Designing a minibinder against a Flavobacterium DKNYY family protein

A tryptophan in a loop is the most distinctive residue of this site on the target, a DKNYY family protein from an unclassified Flavobacterium. The structures and binding effects described here are all computed, and none is measured.

Target sequence: MKYITILVFLFGLNMFAQDSIVMKQSKSVMFSNWYVFYADSTFKHYFQTDDGQMWFGVGNYEDKGRKRILKFKDPDLNFKWIVKAHYESNFERILTRKKSRFKSKDYYHTSRRKFVYFEPVKKQ

Starting binder, 68 residues: MNDEETKTYKLIVRFEFMGRPSYMELEVEVPADVELTEEDLYEVAEKVFKYFGIPFDPSKVTIEKTLQ

In silico complex, binder last:
């Protein structure tokens, strides 16, 4: 029974998941829509439809008060040409902090309402 | 004019994700005199999969390209 020895010095623990926060659209039964926000002000975005289409994006974010402004960019794949995830004309998105949630426009028309909400994903 | 003459390919990449048939659309912007080879298609797909942490098995990935 020695779980020990993990030996990993506290300095090596900088790879903790505390570097990222996952925010997933609530009430999303027939699709998945989530952001991963990193401490270095970068983010990734993932969306999968019920028919299997996956969309993904990357970019940087900036917090201005309760607003998180997302600017999508082409992935840096170290590839000889520019590669883009296919997003509509909405290369910039604004999320508004509401307590523990983000309020967002419904960019994918997943709801009859004008706004949708993203909630933190529990790690349990 | 001296525009950077470019063209854009749309790629439809079909693969398996978490046991489910899935696909994604990518755009690749290249110089106008470039034709993407099959090797180029699989190279870009591999880099995308690695970047987003998706397991890449080229024997189970198919890619269609269309010039935009």
């Amino acid at each position: 029974m020695k779980y020990i020895t993990i030996l990993v010095f506290l300095f090596g623990l900088n790879m903790f998941a505390q570097d990222s926060i996952v925010m997933k659209q609530s009430k999303s039964v027939m699709f998945s829509n989530w952001y991963v926000f990193y401490a270095d002000s970068t983010f990734k975005h993932y969306f999968q439809t019920d028919d299997g289409q996956m969309w993904f994006g990357v970019g940087n974010y900036e917090d201005k008060g309760r607003k998180r402004i997302l600017k999508f960019k082409d992935p840096d794949l170290n590839f000889k040409w520019i590669v883009k995830a296919h997003y509509e004309s909405n290369f910039e998105r604004i999320l508004t902090r509401k307590k523990s949630r983000f309020k967002s426009k419904d960019y994918y028309h997943t709801s009859r309402r004008k706004f949708v909400y993203f909630e933190p994903v529990k790690k349990q | 004019m001296n525009d950077e003459e470019t063209k854009t390919y749309k790629l439809i990449v079909r693969f398996e994700f978490m046991g489910r048939p899935s696909y994604m659309e990518l755009e690749v912007e290249v110089p106008a005199d470039v034709e993407l080879t099959e090797e180029d298609l699989y190279e870009v797909a591999e880099k995308v999969f690695k970047y987003f942490g998706i397991p890449f098995d080229p024997s189970k990935v198919t890619i269609e390209k269309t010039l935009q």

Binder loop residues gather around that tryptophan, Trp81. The binder's second strand pairs with the target backbone at Gly52 and Met54, and its first helix lies across target Phe56, Val58, Leu77 and Phe79. Each mutant is made from, and compared with, the baseline, meaning the best design so far.

Changing binder Val28 to Ala and Tyr51 to Asp leaves predicted binding about the same. Position 28, in the second strand, only grazes the target either way. In the helix, Asp51 keeps the tyrosine's contact with target Pro75 and Leu77, loses Val58, and meets Lys44 through a backbone hydrogen bond. The ring appears dispensable, but neither substitution is kept.

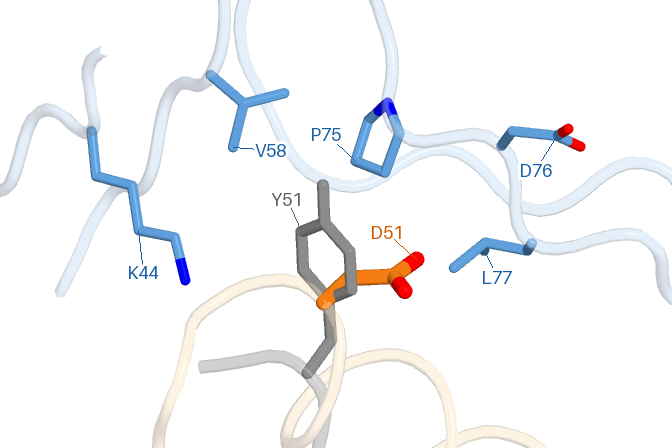
Binder Tyr51 to Asp, with the old side chain gray, the new one orange, and target Lys44, Val58, Pro75, Asp76 and Leu77 blue. In every panel, a dashed line is a polar contact in that particular model; only those that persist from model to model count as bonds in the text.

The thing to know about Ser22 to Gln is that it weakens the predicted interaction. This second-strand residue still hydrogen bonds to target Gln48, and now also presses against Gln48 and Met54. The added contact does not help, perhaps because space here is tight.

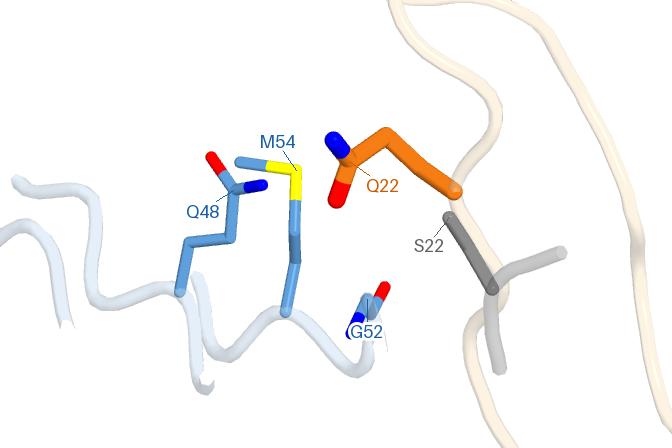
Binder Ser22 to Gln, with target Gln48, Gly52 and Met54.

As for Tyr23 to Pro, the binder is expected to bind worse. Tyr23 pairs its backbone with target Gly52 and Met54 and hydrogen bonds to Gln53, whereas proline hardly reaches the target. Proline has no amide hydrogen to donate, which probably disrupts the strand pairing.

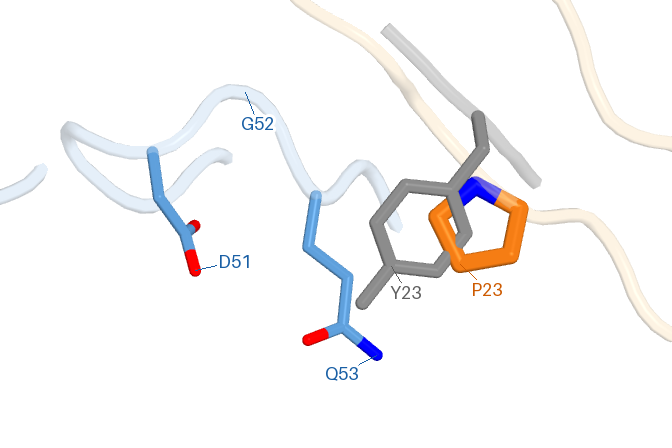
Binder Tyr23 to Pro, with target Asp51, Gly52 and Gln53.

Together, Ser22 to Ala and Glu43 to Asp make little difference to computed binding, and the baseline stands. Alanine gives up the hydrogen bond to target Gln48, while the shorter acid in the helix still rests on target Phe79. Smallness may matter more at position 22 than the hydroxyl does.

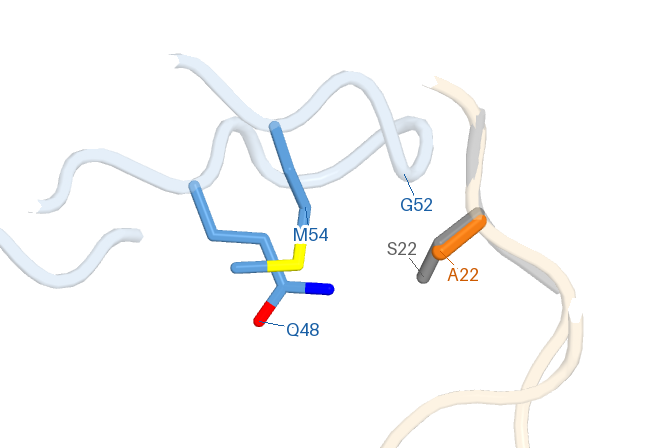
Binder Ser22 to Ala, with the old binder laid onto the new pose, beside target Gln48, Gly52 and Met54.

The point about Asp40 to Glu is that it leaves the modelled interaction about as strong, so it is not adopted. The longer helix side chain preserves the salt bridge to target Lys80 but no longer lies against Trp81.

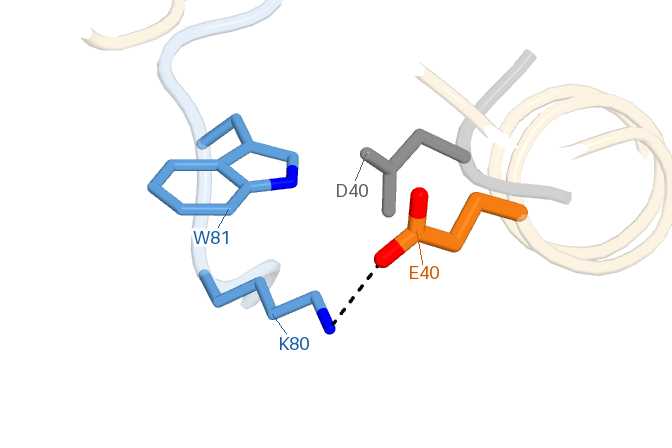
Binder Asp40 to Glu, with target Lys80 and Trp81.

With Val30 to Pro, the binder is predicted to bind better, and this mutant becomes the baseline. Both residues sit against target Trp81. Binder Glu29 gains contact with target Ile82, and binder Phe17 with target Trp34. Proline restricts the backbone, so it may hold this loop in a shape that suits the tryptophan.

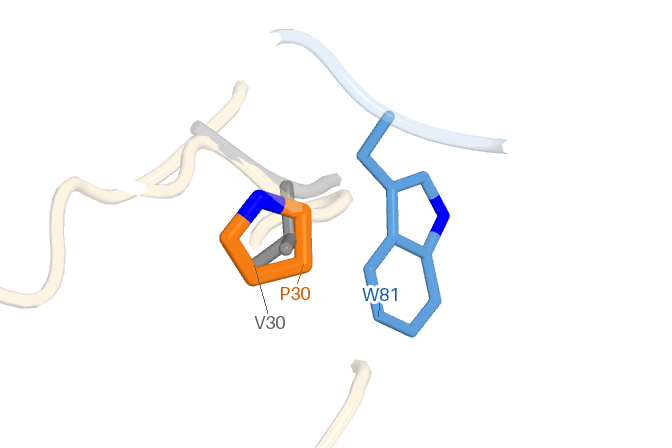
Binder Val30 to Pro, with the old binder laid onto the new pose, beside target Trp81.

Changing Tyr51 to Gln has little effect on predicted binding and is not carried forward. Glutamine loses target Val58 but stays against Pro75 and Leu77, again suggesting that this helix position can do without an aromatic ring.

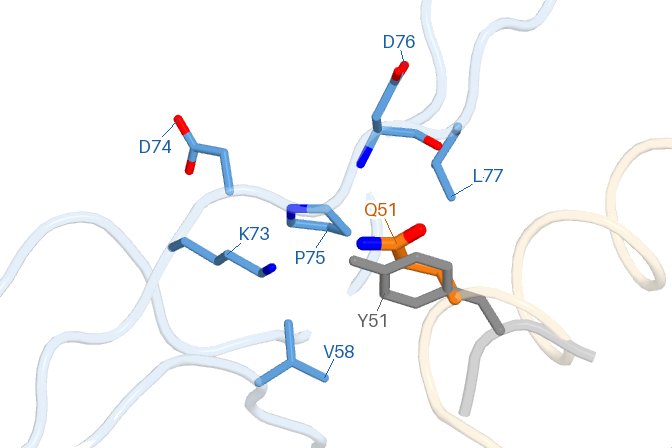
Binder Tyr51 to Gln, with target Val58 and Lys73 through Leu77.

What to know about Tyr23 to Gln with Pro31 to Asp is that the pair weakens the computed interaction. Gln23 retains the strand pairing but loses the hydrogen bond and packing that tyrosine makes with target Asp51 in this baseline. In the binder loop, Asp31 only brushes target Trp81, where proline lay against it. Either loss could be responsible.

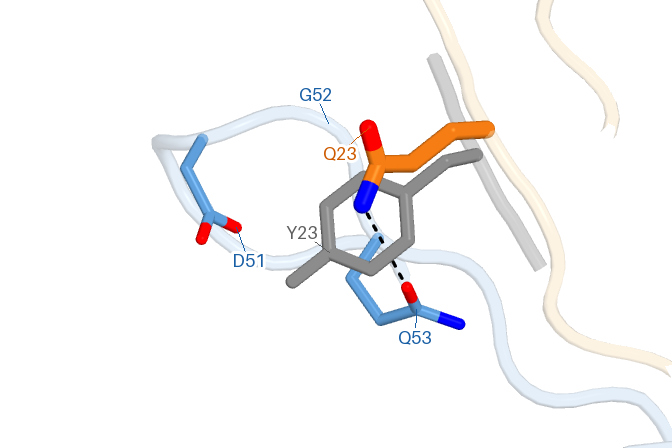
Binder Tyr23 to Gln, with target Asp51, Gly52 and Gln53.

As for Tyr51 to Glu, predicted binding improves, and the substitution joins the baseline. Glutamate gives up target Val58, lies along Pro75, Asp76 and Leu77, and hydrogen bonds to the backbone of Asp76. Its reach and its carboxylate may suit that loop. Binder Phe17 and Met18 also gain contacts near the target's amino terminus, so the benefit may not be wholly local.

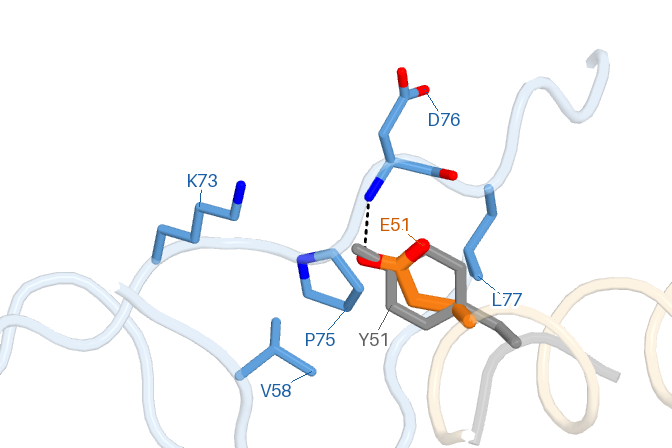
Binder Tyr51 to Glu, with target Val58, Lys73, Pro75, Asp76 and Leu77.

Combining Asp40 to Glu with Val44 to Ile makes the binder bind better in the prediction, and both helix substitutions are kept. Glu40 largely lets go of target Lys80 and Trp81. Position 44 shifts from target Phe79 and Val83 to Lys80 and Ile82, and binder Glu27 gains a backbone hydrogen bond with target Val83. Since Asp40 to Glu alone was neutral, the larger hydrophobic side chain is the likelier cause, though that comparison used an earlier baseline.

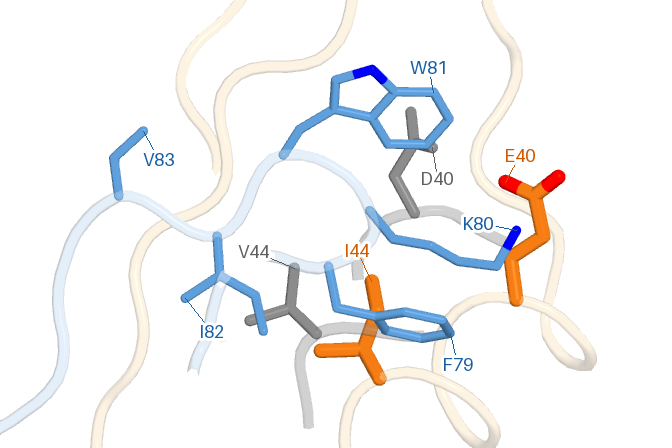
Binder Val44 to Ile and Asp40 to Glu, with target Phe79 through Val83.

The thing to know about Tyr23 to Met is that it weakens the predicted interaction. Methionine maintains the backbone pairing and touches target Gln53, but loses the hydrogen bond to target Asp51 and the packing against Asp51 and Gly52. This single substitution suggests that the ring and its hydroxyl add something beyond strand pairing.

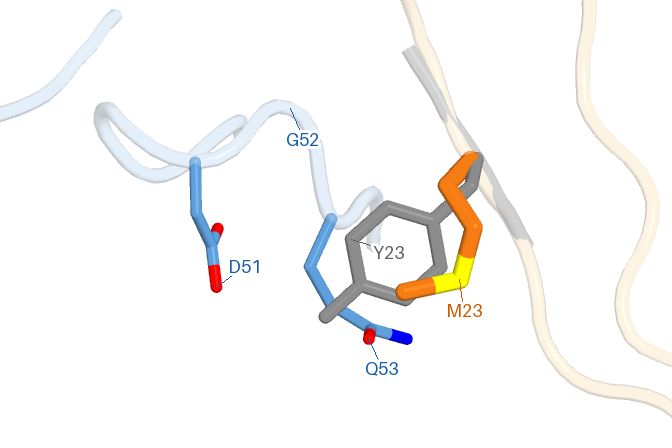
Binder Tyr23 to Met, with target Asp51, Gly52 and Gln53.

With Met18 to Leu and Glu43 to Leu, the binder ends up with worse modelled binding. Loop residue 18 still meets target Trp34. Leu43 still meets target Phe79, but forfeits the packing and salt bridge with Lys80. That lost charge pair is a plausible cause, although the two substitutions are not separated.

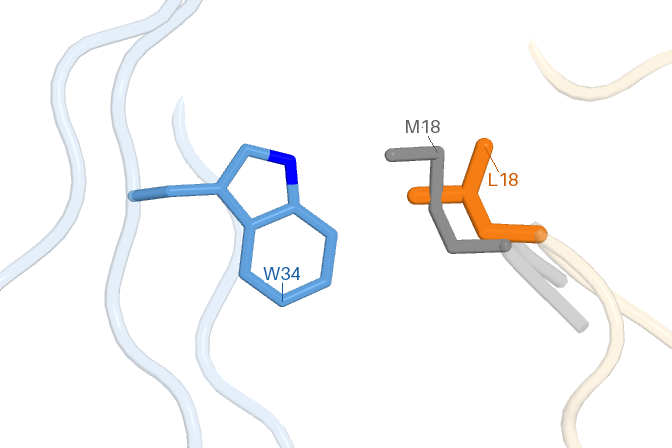
Binder Met18 to Leu, with target Trp34.

Changing Glu29 to Trp and Gly53 to Tyr makes predicted binding far worse. The backbone hydrogen bond of binder residue 29 moves from target Trp81 to Ile82, and binder Glu27 loses its bond with target Val83. Tyr53 reaches target Lys44 and Val58 but lacks glycine's backbone bond to target Tyr46. Either bulky residue could be distorting its loop.

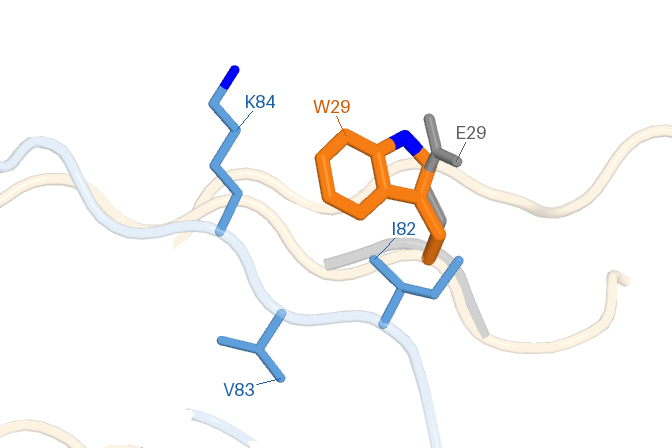
Binder Glu29 to Trp, with the old binder laid onto the new pose, beside target Ile82, Val83 and Lys84.

The point about Met24 to Ile with Glu40 to Asp is that they weaken the computed interaction. In the second strand, Ile24 keeps target Phe56 and adds Met54, while Asp40 recovers the salt bridge to target Lys80 and the contact with Trp81. These apparent gains do not explain the result.

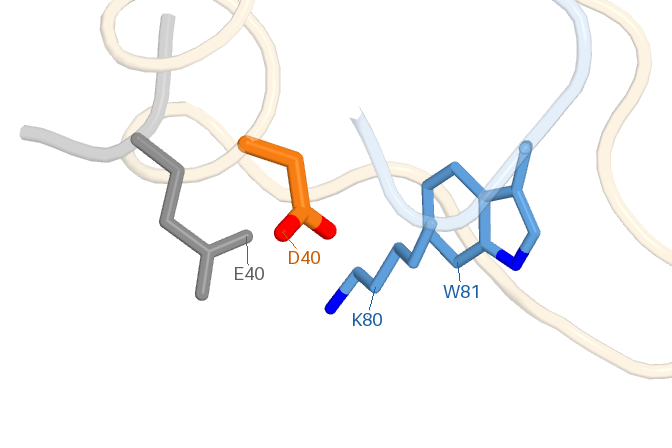
Binder Glu40 to Asp, with target Lys80 and Trp81.

As for Ser22 to Ile, the binder is expected to bind far worse. Isoleucine touches target Gln48 and Met54 without serine's hydrogen bond. Nearby, binder Arg20 loses its bond to target Ser32, and binder Tyr23 its bond to target Asp51. A branched side chain probably crowds this stretch, in keeping with the glutamine and alanine results.

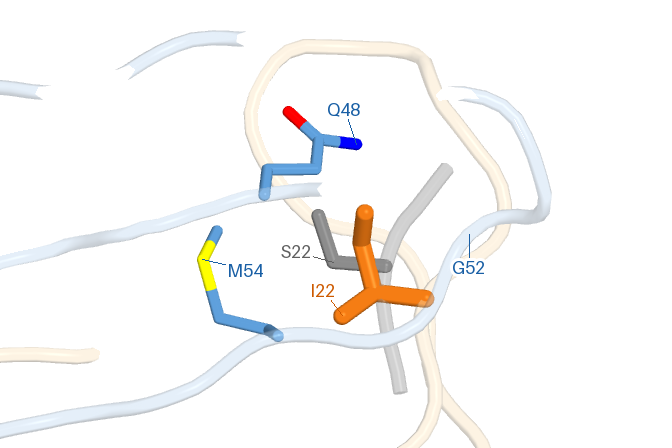
Binder Ser22 to Ile, with target Gln48, Gly52 and Met54.

Changing Leu36 to Thr makes modelled binding far worse. This loop residue still contacts target Trp81, but binder Glu27 loses its backbone bond with target Val83, and binder Val28 comes away from target Ile82. The smaller, more polar threonine may support the arrangement around the tryptophan poorly.

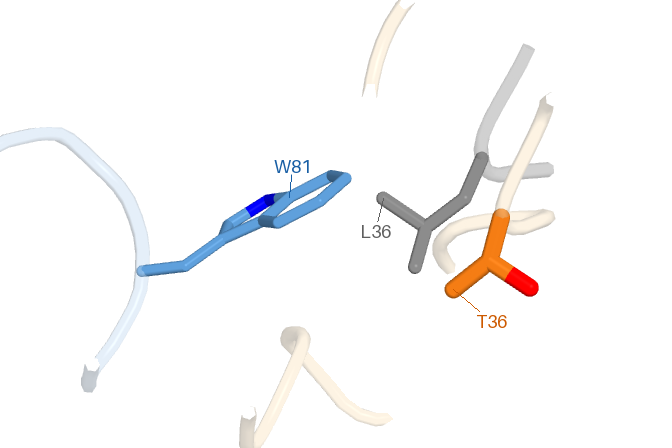
Binder Leu36 to Thr, with target Trp81.

What to know about Glu29 to Ser with Leu36 to Lys is that they greatly weaken the predicted interaction. Lys36 leaves target Trp81 and finds no stable partner. Ser29 loses target Val83 and switches its backbone bond from Trp81 to Ile82. The result fits a need for a hydrophobic residue at 36, though serine may share the blame.

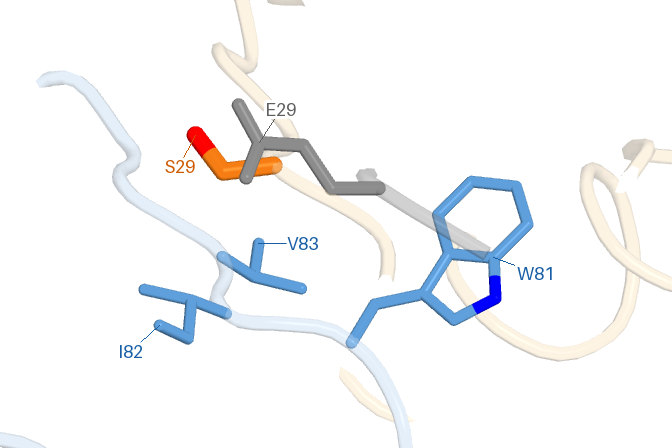
Binder Glu29 to Ser, with target Trp81, Ile82 and Val83.

With Glu51 to Gln, computed binding ends up far worse. Glutamine keeps the hydrogen bond to the backbone of target Asp76 and removes a close pairing of like charges there, but it loses target Pro75, and binder Glu43 no longer packs against target Lys80. The direction agrees with the earlier position 51 mutants, yet these modest changes hardly explain the size of the drop.

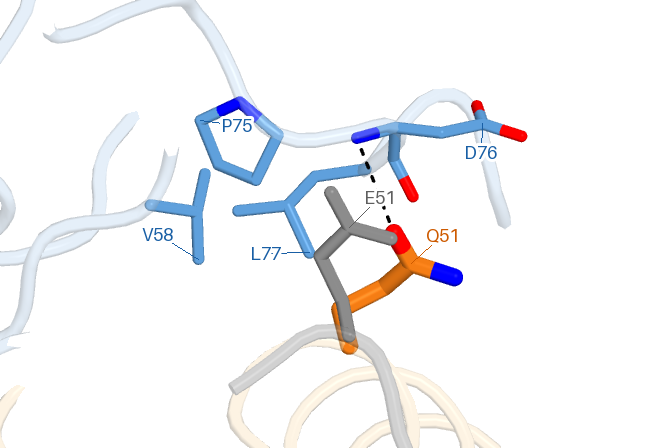
Binder Glu51 to Gln, with target Val58, Pro75, Asp76 and Leu77.

Changing Ile54 to Val leaves predicted binding about the same, and the baseline stands. Either side chain in this binder loop rests on target Phe56, so isoleucine's extra carbon seems to add little.

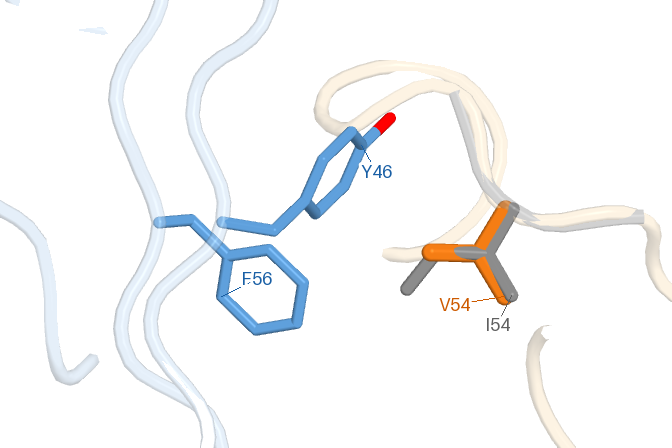
Binder Ile54 to Val, with target Tyr46 and Phe56.

The best design overall carries Val30 to Pro, Asp40 to Glu, Val44 to Ile and Tyr51 to Glu. It is predicted to bind far better than the starting binder, and its interface is modelled with confidence.

Final binder: MNDEETKTYKLIVRFEFMGRPSYMELEVEPPADVELTEEELYEIAEKVFKEFGIPFDPSKVTIEKTLQ

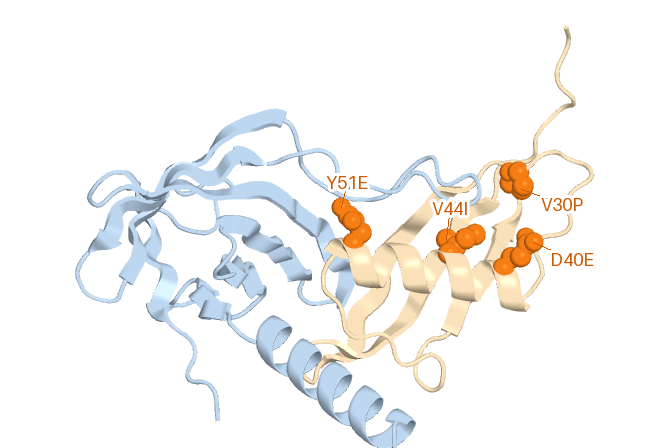
The whole final complex, with the target pale blue, the binder pale orange, and side chains that differ from the start as orange spheres.

Around target Trp81, the predictions favor a hydrophobic binder loop containing Pro30, Pro31, Val34 and Leu36, next to backbone pairing through binder residues 27 and 29. In the binder helix they favor Ile44, introduced along with Glu40, against target Lys80 and Ile82, and probably an acid at 43. At binder position 51, glutamate suits the target's Pro75 to Leu77 loop better than tyrosine or glutamine. The binder's second strand does best with a small residue at 22 and tyrosine at 23, while either isoleucine or valine at 54 serves against target Phe56.

The predictions argue against bulk at binder position 22, loss of the tyrosine at 23, a polar residue at 36, neutralizing Glu51, and large aromatics placed together at 29 and 53.